Client: The residue that catches my eye is a glutamate on one of the target's helices, facing the sheet of my 75-residue minibinder. The target is bleomycin resistance protein from the Terrabacteria group, possibly just one domain of it.

Target sequence: MTNPFLPLIPELSVFDLEESKAFYLGVLGFCVEYERPKERFAFLSRGEVQLMIEQIHDEGWNVGELVYPLGRGVNFSLEVDDIGVLYRRVLDHGVIPFRSLRTSEYQTDDGVVSQQEFLIQDPSGYLLRFTHESSI

Starting binder: MELEKIIEKGRRIVAEEIKKRPGFKVKKIILRIIEIDGEEYLRFSLIETDEEDGKPKIDNALLVNIKIEELKKMQ

Computed backbone of the complex, before any changes:
């Protein structure tokens, strides 16, 4: 069954589609929902997270010069259930984190909340923030 | 030191890293100079797509990051 398209789906220009696909699928556990290989385009999902990647080309809708790292001034926050497992996986695949996995606890009206996060850059430089919150 | 010589030293390190991971079939290697916390690195993205007849392909990546300053110190 095809996942429904959510109202906001980022499309990221990437330097090399094969590199980005291998990273998102093999390291981050995304799936390909569909792709257009001749257009060097893929639609990816991980749970409810959806994003598109397309290899940079002369006909693209790019504003200004594209130089590594891409996505300057932007970050994407992705909520995941398996953050500890994912963090170990990205390290095992040679990723140097932008920010290592950290756990914080804080009080709320409903009790103590544990918040975990880490940040990495994808192969084109886009900053990804992975988060997980749980009640203790 | 010339960039080509630095890259060749990096390739030797990558070859050793690949030996540590039997079964990883490198299809493509992408090299980029990146900066992490003010330090320059050679980043080698080793890309595997395991093609097996009648079975799904598996896309995977292994990153090897090497500080350029350390490569300049190698023989």
């Amino acid at each position: 069954m095809t996942n429904p398209f959510l109202p906001l789906i980022p499309e990221l220009s990437v330097f090399d589609l094969e590199e980005s696909k291998a990273f998102y699928l093999g390291v981050l556990g995304f799936c390909v929902e569909y792709e257009r290989p001749k257009e060097r385009f893929a639609f990816l999902s991980r749970g409810e997270v959806q994003l598109m990647i397309e290899q940079i080309h002369d006909e693209g809708w790019n504003v200004g010069e594209l130089v590594y790292p891409l996505g300057r001034g932007v970050n994407f926050s992705l909520e995941v259930d398996d953050i500890g497992v994912l963090y170990r996986r990205v390290l095992d695949h040679g990723v140097i984190p932008f920010r290592s996995l950290r756990t914080s606890e804080y009080q709320t009206d409903d009790g103590v909340v544990s918040q975990q996060e880490f940040l990495i850059q994808d192969p084109s430089g886009y900053l990804l923030r992975f988060t997980h919150e749980s009640s203790i | 030191m010339e960039l080509e010589k630095i890259i060749e030293k990096g390739r030797r390190i990558v070859a050793e890293e690949i030996k540590k991971r039997p079964g990883f079939k490198v299809k493509k290697i992408i090299l980029r100079i990146i900066e992490i916390d003010g330090e320059e690195y050679l980043r080698f993205s080793l890309i595997e797509t395991d093609e097996e007849d009648g079975k799904p392909k598996i896309d995977n990546a292994l990153l090897v990051n090497i500080k350029i300053e350390e490569l300049k110190k190698m023989q």

Consultant: That is target E19, which starts with a salt bridge to binder R43 and a hydrogen bond to binder S45. Nearby, the binder's third strand runs along target H93 and G94. The structures and binding effects I describe are model predictions, not experimental findings. Each trial mutates the binder and is compared with the reference, the best design so far.

Client: Are K27Y and L63Q likely to harm binding?

Consultant: Yes, the predicted harm is large, and no reliable pose emerges. Binder K27 has no steady contact, but L63, on the third strand, rests against target F23 and G94. A polar glutamine may suit that greasy spot poorly.

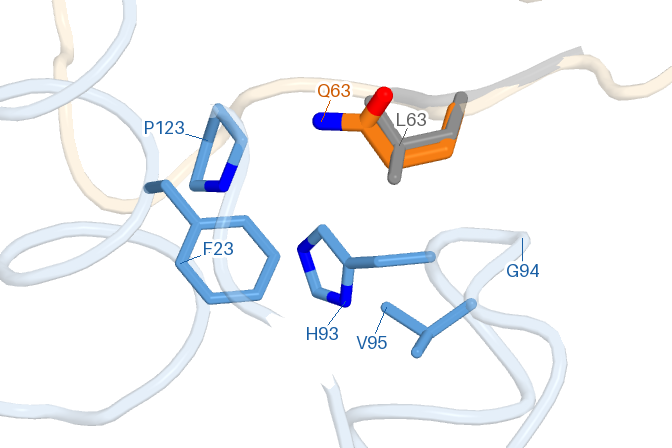
L63Q overlaid on the earlier pose near target F23, H93 and G94, with the old side chain gray, the new one orange and target residues blue. In every panel, a dashed line is a polar contact in that particular model; the text counts only contacts that most of the models share.

Client: S45Y with N60Y: good idea or bad idea?

Consultant: Bad idea; predicted binding drops sharply, and the binder's placement becomes uncertain. In the reference, S45 hydrogen-bonds to target E19 and N60 to target H93. Tyrosines may be too bulky to stand in for these small polar residues.

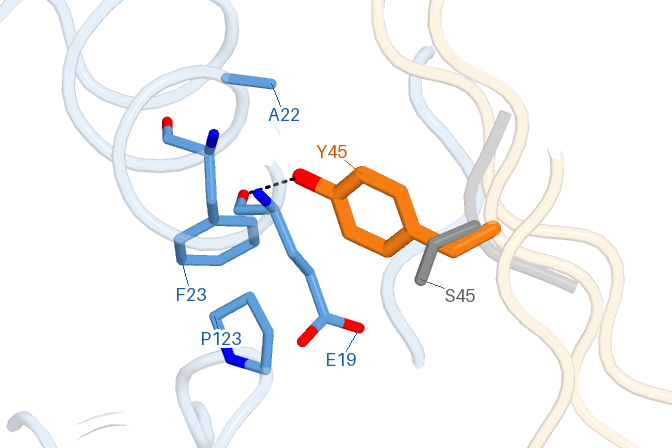
S45Y beside target E19, A22 and F23.

Client: Does the variant with I34R, I36Y, S45R and D59H hold the target more tightly?

Consultant: Seemingly not; its modelled grip loosens greatly, with no dependable pose. The original isoleucines touch target Y68 and I96, and D59 lies by target L25 and G26. Arginine at 45 could complement target E19 in charge but may not fit. No single mutation can be blamed.

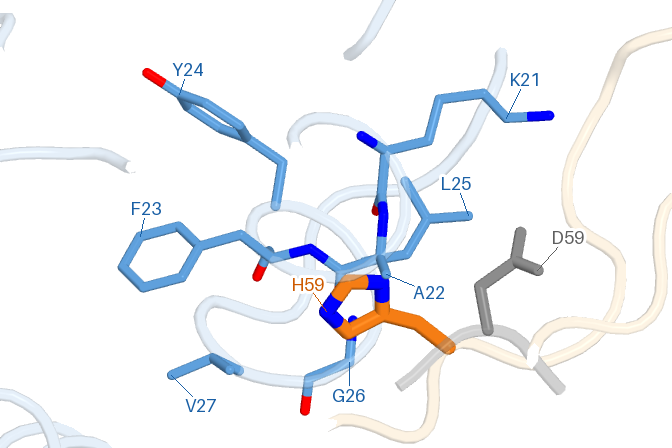
D59H overlaid on the earlier pose near target A22, L25 and G26.

Client: Will the target be bound less tightly after K27L, K28L, R43L and L63F?

Consultant: Yes, far less tightly, by prediction. Leucine at 28 gives up salt bridges to target D16 and E18, and leucine at 43 loses the one to target E19. Binder R32 takes over that pairing and F63 touches target F23 and V27, but this apparently cannot offset stripping positive charge from an acidic patch.

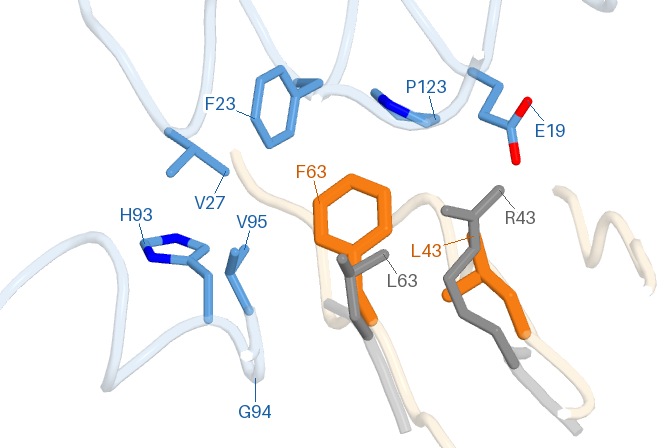
L63F and R43L with target E19, F23, V27 and P123.

Client: Are I47T and L63F likely to be harmful?

Consultant: No, they are predicted to be neutral, so the reference stays. On the second strand, T47 keeps contact with target A22 but loses E19. Binder F63 retains the backbone hydrogen bond to target H93 and adds contact with V95 and P123. A gain and a loss may cancel.

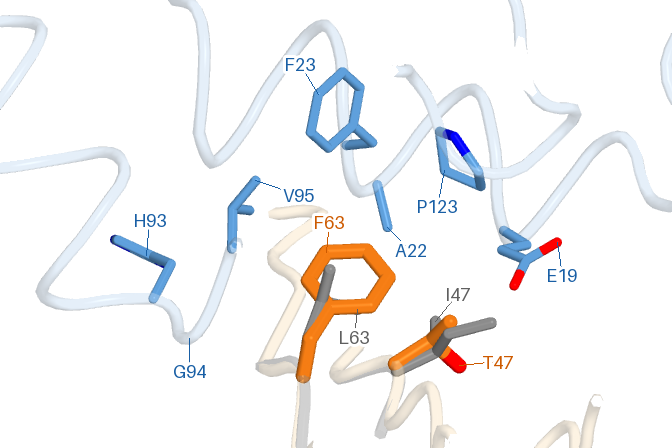
L63F and I47T with target E19, A22, F23, V95 and P123.

Client: Is R21K with I30E a good idea?

Consultant: A bad one; expected affinity falls steeply, and the model finds no convincing pose. Binder R21 only grazes target D92, whereas I30 lies against target D16 and E19. Placing a glutamate beside those acids probably causes repulsion.

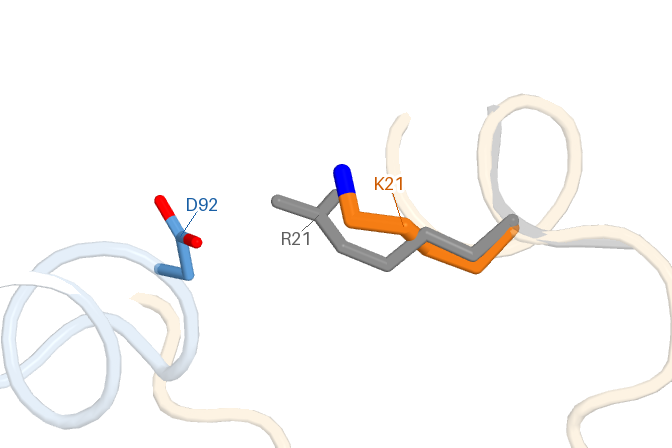
R21K overlaid on the earlier pose near target D92.

Client: Do E48Y and N60S tighten the hold?

Consultant: Seemingly yes; predicted binding improves, and this becomes the reference. Binder 60 trades its hydrogen bond to target H93 for one to the backbone of target G26, where a short serine can nestle close. Y48 brushes target H93, while E48 had no steady contact. Either mutation could be responsible.

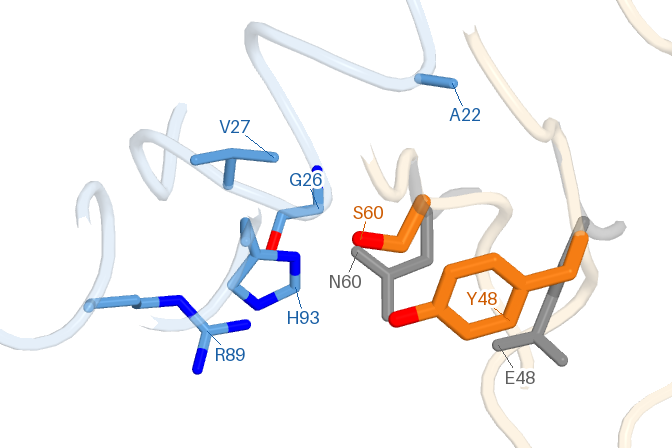
N60S and E48Y with target G26, R89 and H93.

Client: Will binding be weaker after A61L and N65V?

Consultant: No, it is computed to be about equally tight, and neither is kept. Binder L61 reaches target E19, A22 and F23. V65 still touches target I96 but cannot make asparagine's hydrogen bond to the G94 backbone. Extra nonpolar contact may balance that loss.

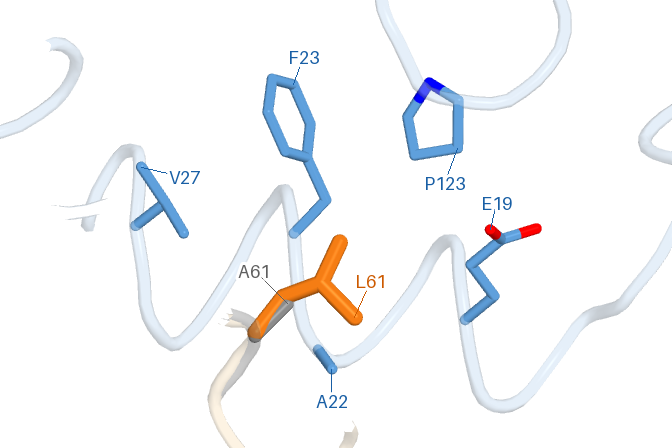
A61L beside target E19, A22 and F23.

Client: Are I30Y, R43M, S45N and A61L likely to hurt?

Consultant: Yes, the prediction is weaker binding. Binder Y30 gains a hydrogen bond to target D16, and N45 keeps one to E19. However, methionine loses R43's salt bridge to target E19 and its hydrogen bond to the P123 backbone. Binder K27 and K28 each lose a salt bridge too, which may outweigh L61's added contacts.

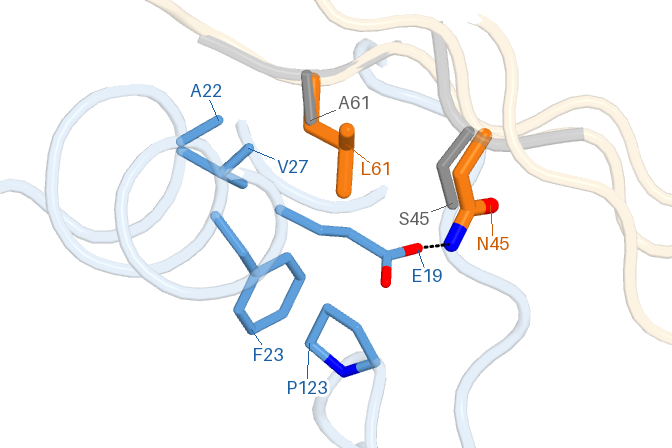
A61L and S45N with target E19, A22 and F23.

Client: D50Y, D59N, L62K and L63P: good or bad for binding?

Consultant: Very bad in the model, which cannot settle on a pose. In the reference, L62 leans on target H93, and L63 pairs with that residue backbone to backbone. Proline lacks a backbone NH and distorts strands, so it is a plausible culprit, though not an isolated one.

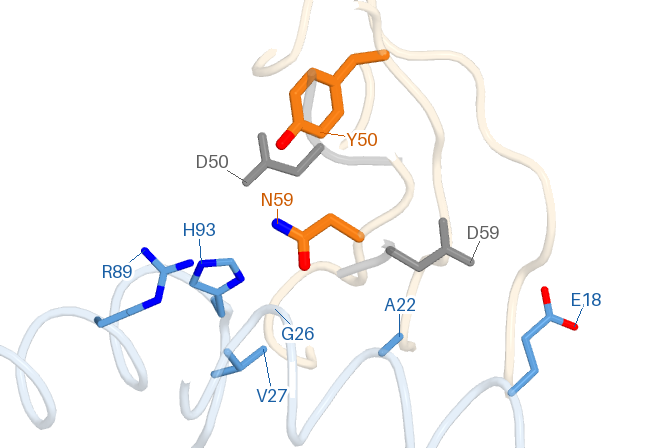
D59N and D50Y overlaid on the earlier pose near target E18, A22, R89 and H93.

Client: Does the R43N, A61P variant hold on more tightly?

Consultant: Seemingly not; its predicted grip loosens. Binder P61 sits against target A22, F23 and V27, but N43 makes no steady contact. Asparagine is uncharged and probably too short to span target E19 and P123 as arginine does, and binder R32 stepping in at E19 seems insufficient.

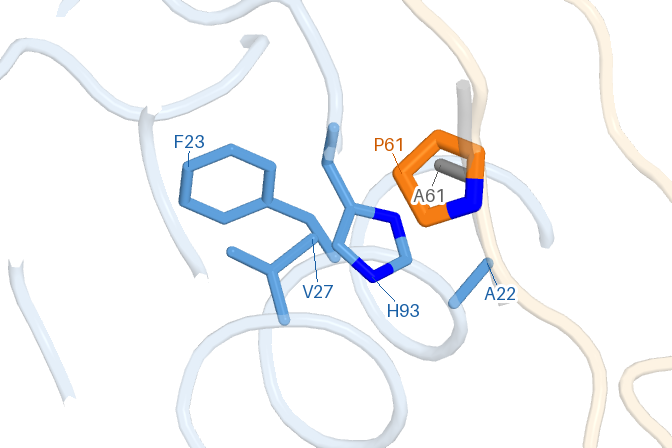
A61P among target A22, F23, V27 and H93.

Client: Will K27Y, R43E, S45A and I58V weaken binding?

Consultant: Yes, the expected loss is large, with no trustworthy pose. Glutamate at 43 would set like charges together at target E19, and alanine at 45 has no hydroxyl to offer it. Tyrosine also cannot reproduce the salt bridge that binder K27 makes with target E18 in this reference.

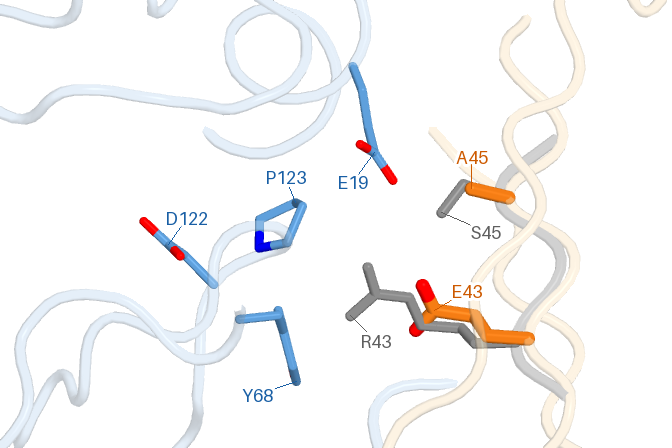
R43E and S45A overlaid on the earlier pose near target E19, D122 and P123.

Client: Are R32V and D59I likely to be harmful?

Consultant: Yes, they are predicted to weaken binding. Binder I59 keeps contact with target A22 and removes a negative charge near E18, which sounds helpful. But V32, on the first strand, loses arginine's contacts with target F15 and Y68, probably for lack of reach.

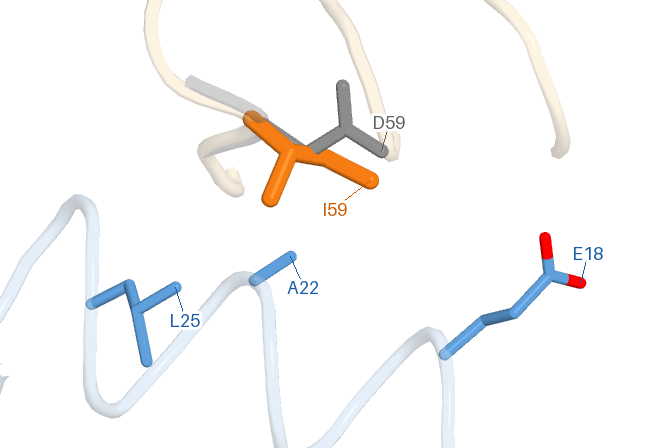
D59I near target E18, A22 and L25.

Client: Good idea or bad: K28F, I30M, R32M and A61V?

Consultant: Neither, really; predicted binding holds steady, and the reference stands. Binder M32 preserves contact with target F15 and Y68, and M30 with D16 and E19. F28 forfeits lysine's salt bridges, perhaps offset by V61 meeting target A22 and F23 and binder Y48 hydrogen-bonding to target H93.

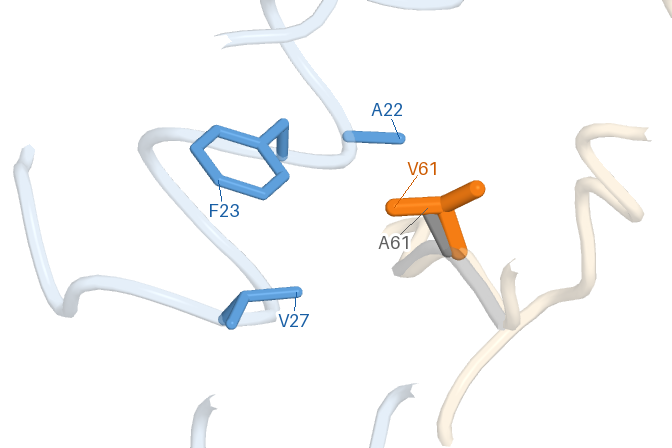
A61V beside target A22, F23 and V27.

Client: Do R43Y and S60Y give a firmer grip?

Consultant: Seemingly not; the modelled grip is weaker. Binder Y43 only skims target E19, D122 and P123, losing arginine's salt bridge and hydrogen bond. Y60 still touches target G26 but no longer bonds to its backbone. The rings seem poor substitutes for those polar links.

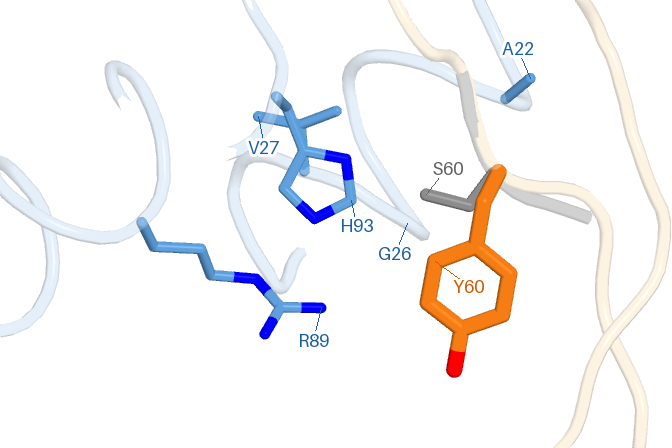
S60Y near target G26, R89 and H93.

Client: Will the target be bound less tightly after K27D and R32M?

Consultant: Yes, less tightly, the model says. M32 again keeps its contacts with target F15 and Y68, while D27 loses the salt bridge to target E18. Other variants lose that bridge without a net penalty, so I suspect the overall shift toward negative charge near an acidic surface.

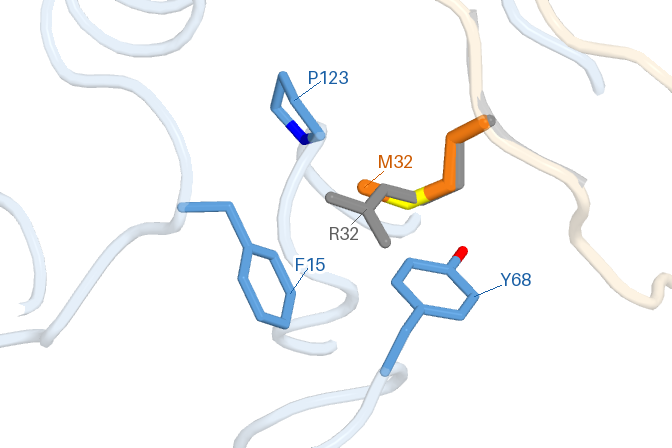
R32M with target F15, Y68 and P123.

Client: Are I30V, I36H, I58P and L63F likely to do harm?

Consultant: No, they are predicted to help, and this becomes the reference. Binder F63 adds contact with target F23 and P123, while D59 no longer sits close to target E18. V30, H36 and P58 stay against target E19, I96 and L25, respectively. Fuller nonpolar packing may contribute, but L63F brings no net gain alongside I47T, so the credit belongs to the set.

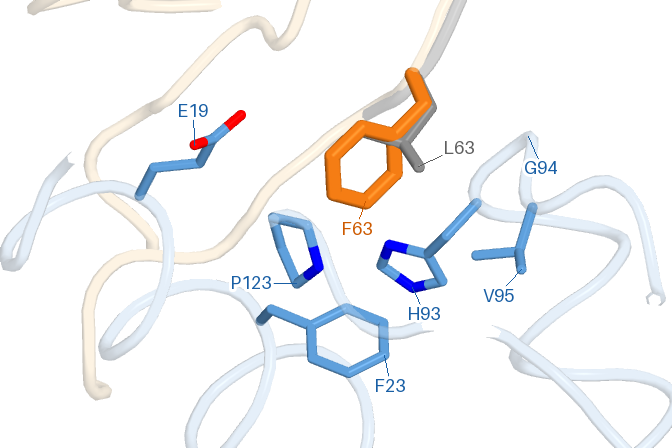
L63F among target F23, H93, G94, V95 and P123.

Client: I33S, S45K, D59F and N65D: good idea or bad?

Consultant: Bad idea; computed binding drops heavily, and the pose is unresolved. Binder I33 and D59 have only glancing contacts. Lysine may crowd the spot where S45 meets target E19, and aspartate lacks the donor with which N65 bonds to the target G94 backbone.

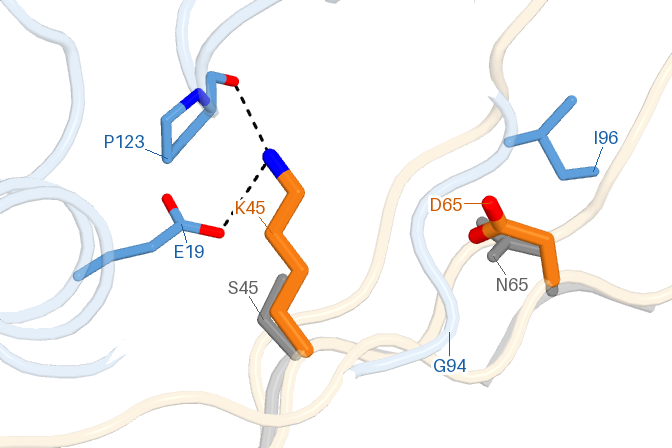
S45K and N65D with target E19, G94 and I96.

Client: Which design comes out best overall?

Consultant: The one carrying E48Y and N60S, then I30V, I36H, I58P and L63F. It is predicted to bind better than the start, with a confidently modelled interface.

Its sequence: MELEKIIEKGRRIVAEEIKKRPGFKVKKIVLRIIEHDGEEYLRFSLIYTDEEDGKPKPDSALFVNIKIEELKKMQ

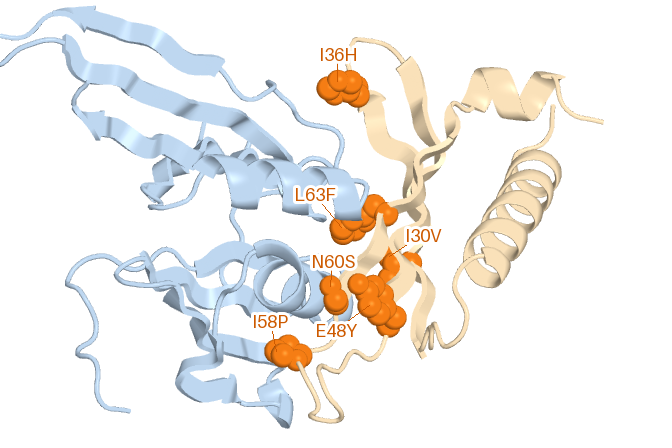
The whole final complex, with the target pale blue, the binder pale orange and side chains that differ from the start as orange spheres.

Client: So what does this target want from a binder?

Consultant: The predictions favor arginine at binder 43 and serine at 45, both engaging target E19. Every variant replacing either fares worse, though always with other mutations present. They also favor positive charge toward target D16 and E18, as with binder K28, and a long side chain at 32 to reach target F15 and Y68.

On the third strand, they favor serine at 60 against target G26, and leucine or phenylalanine at 63 near target F23, with backbone pairing to H93 intact. Binder 61 tolerates alanine, valine or leucine. Avoid new acids at binder 27, 30 or 43, bulky residues at 45 or 60, and glutamine or proline at 63.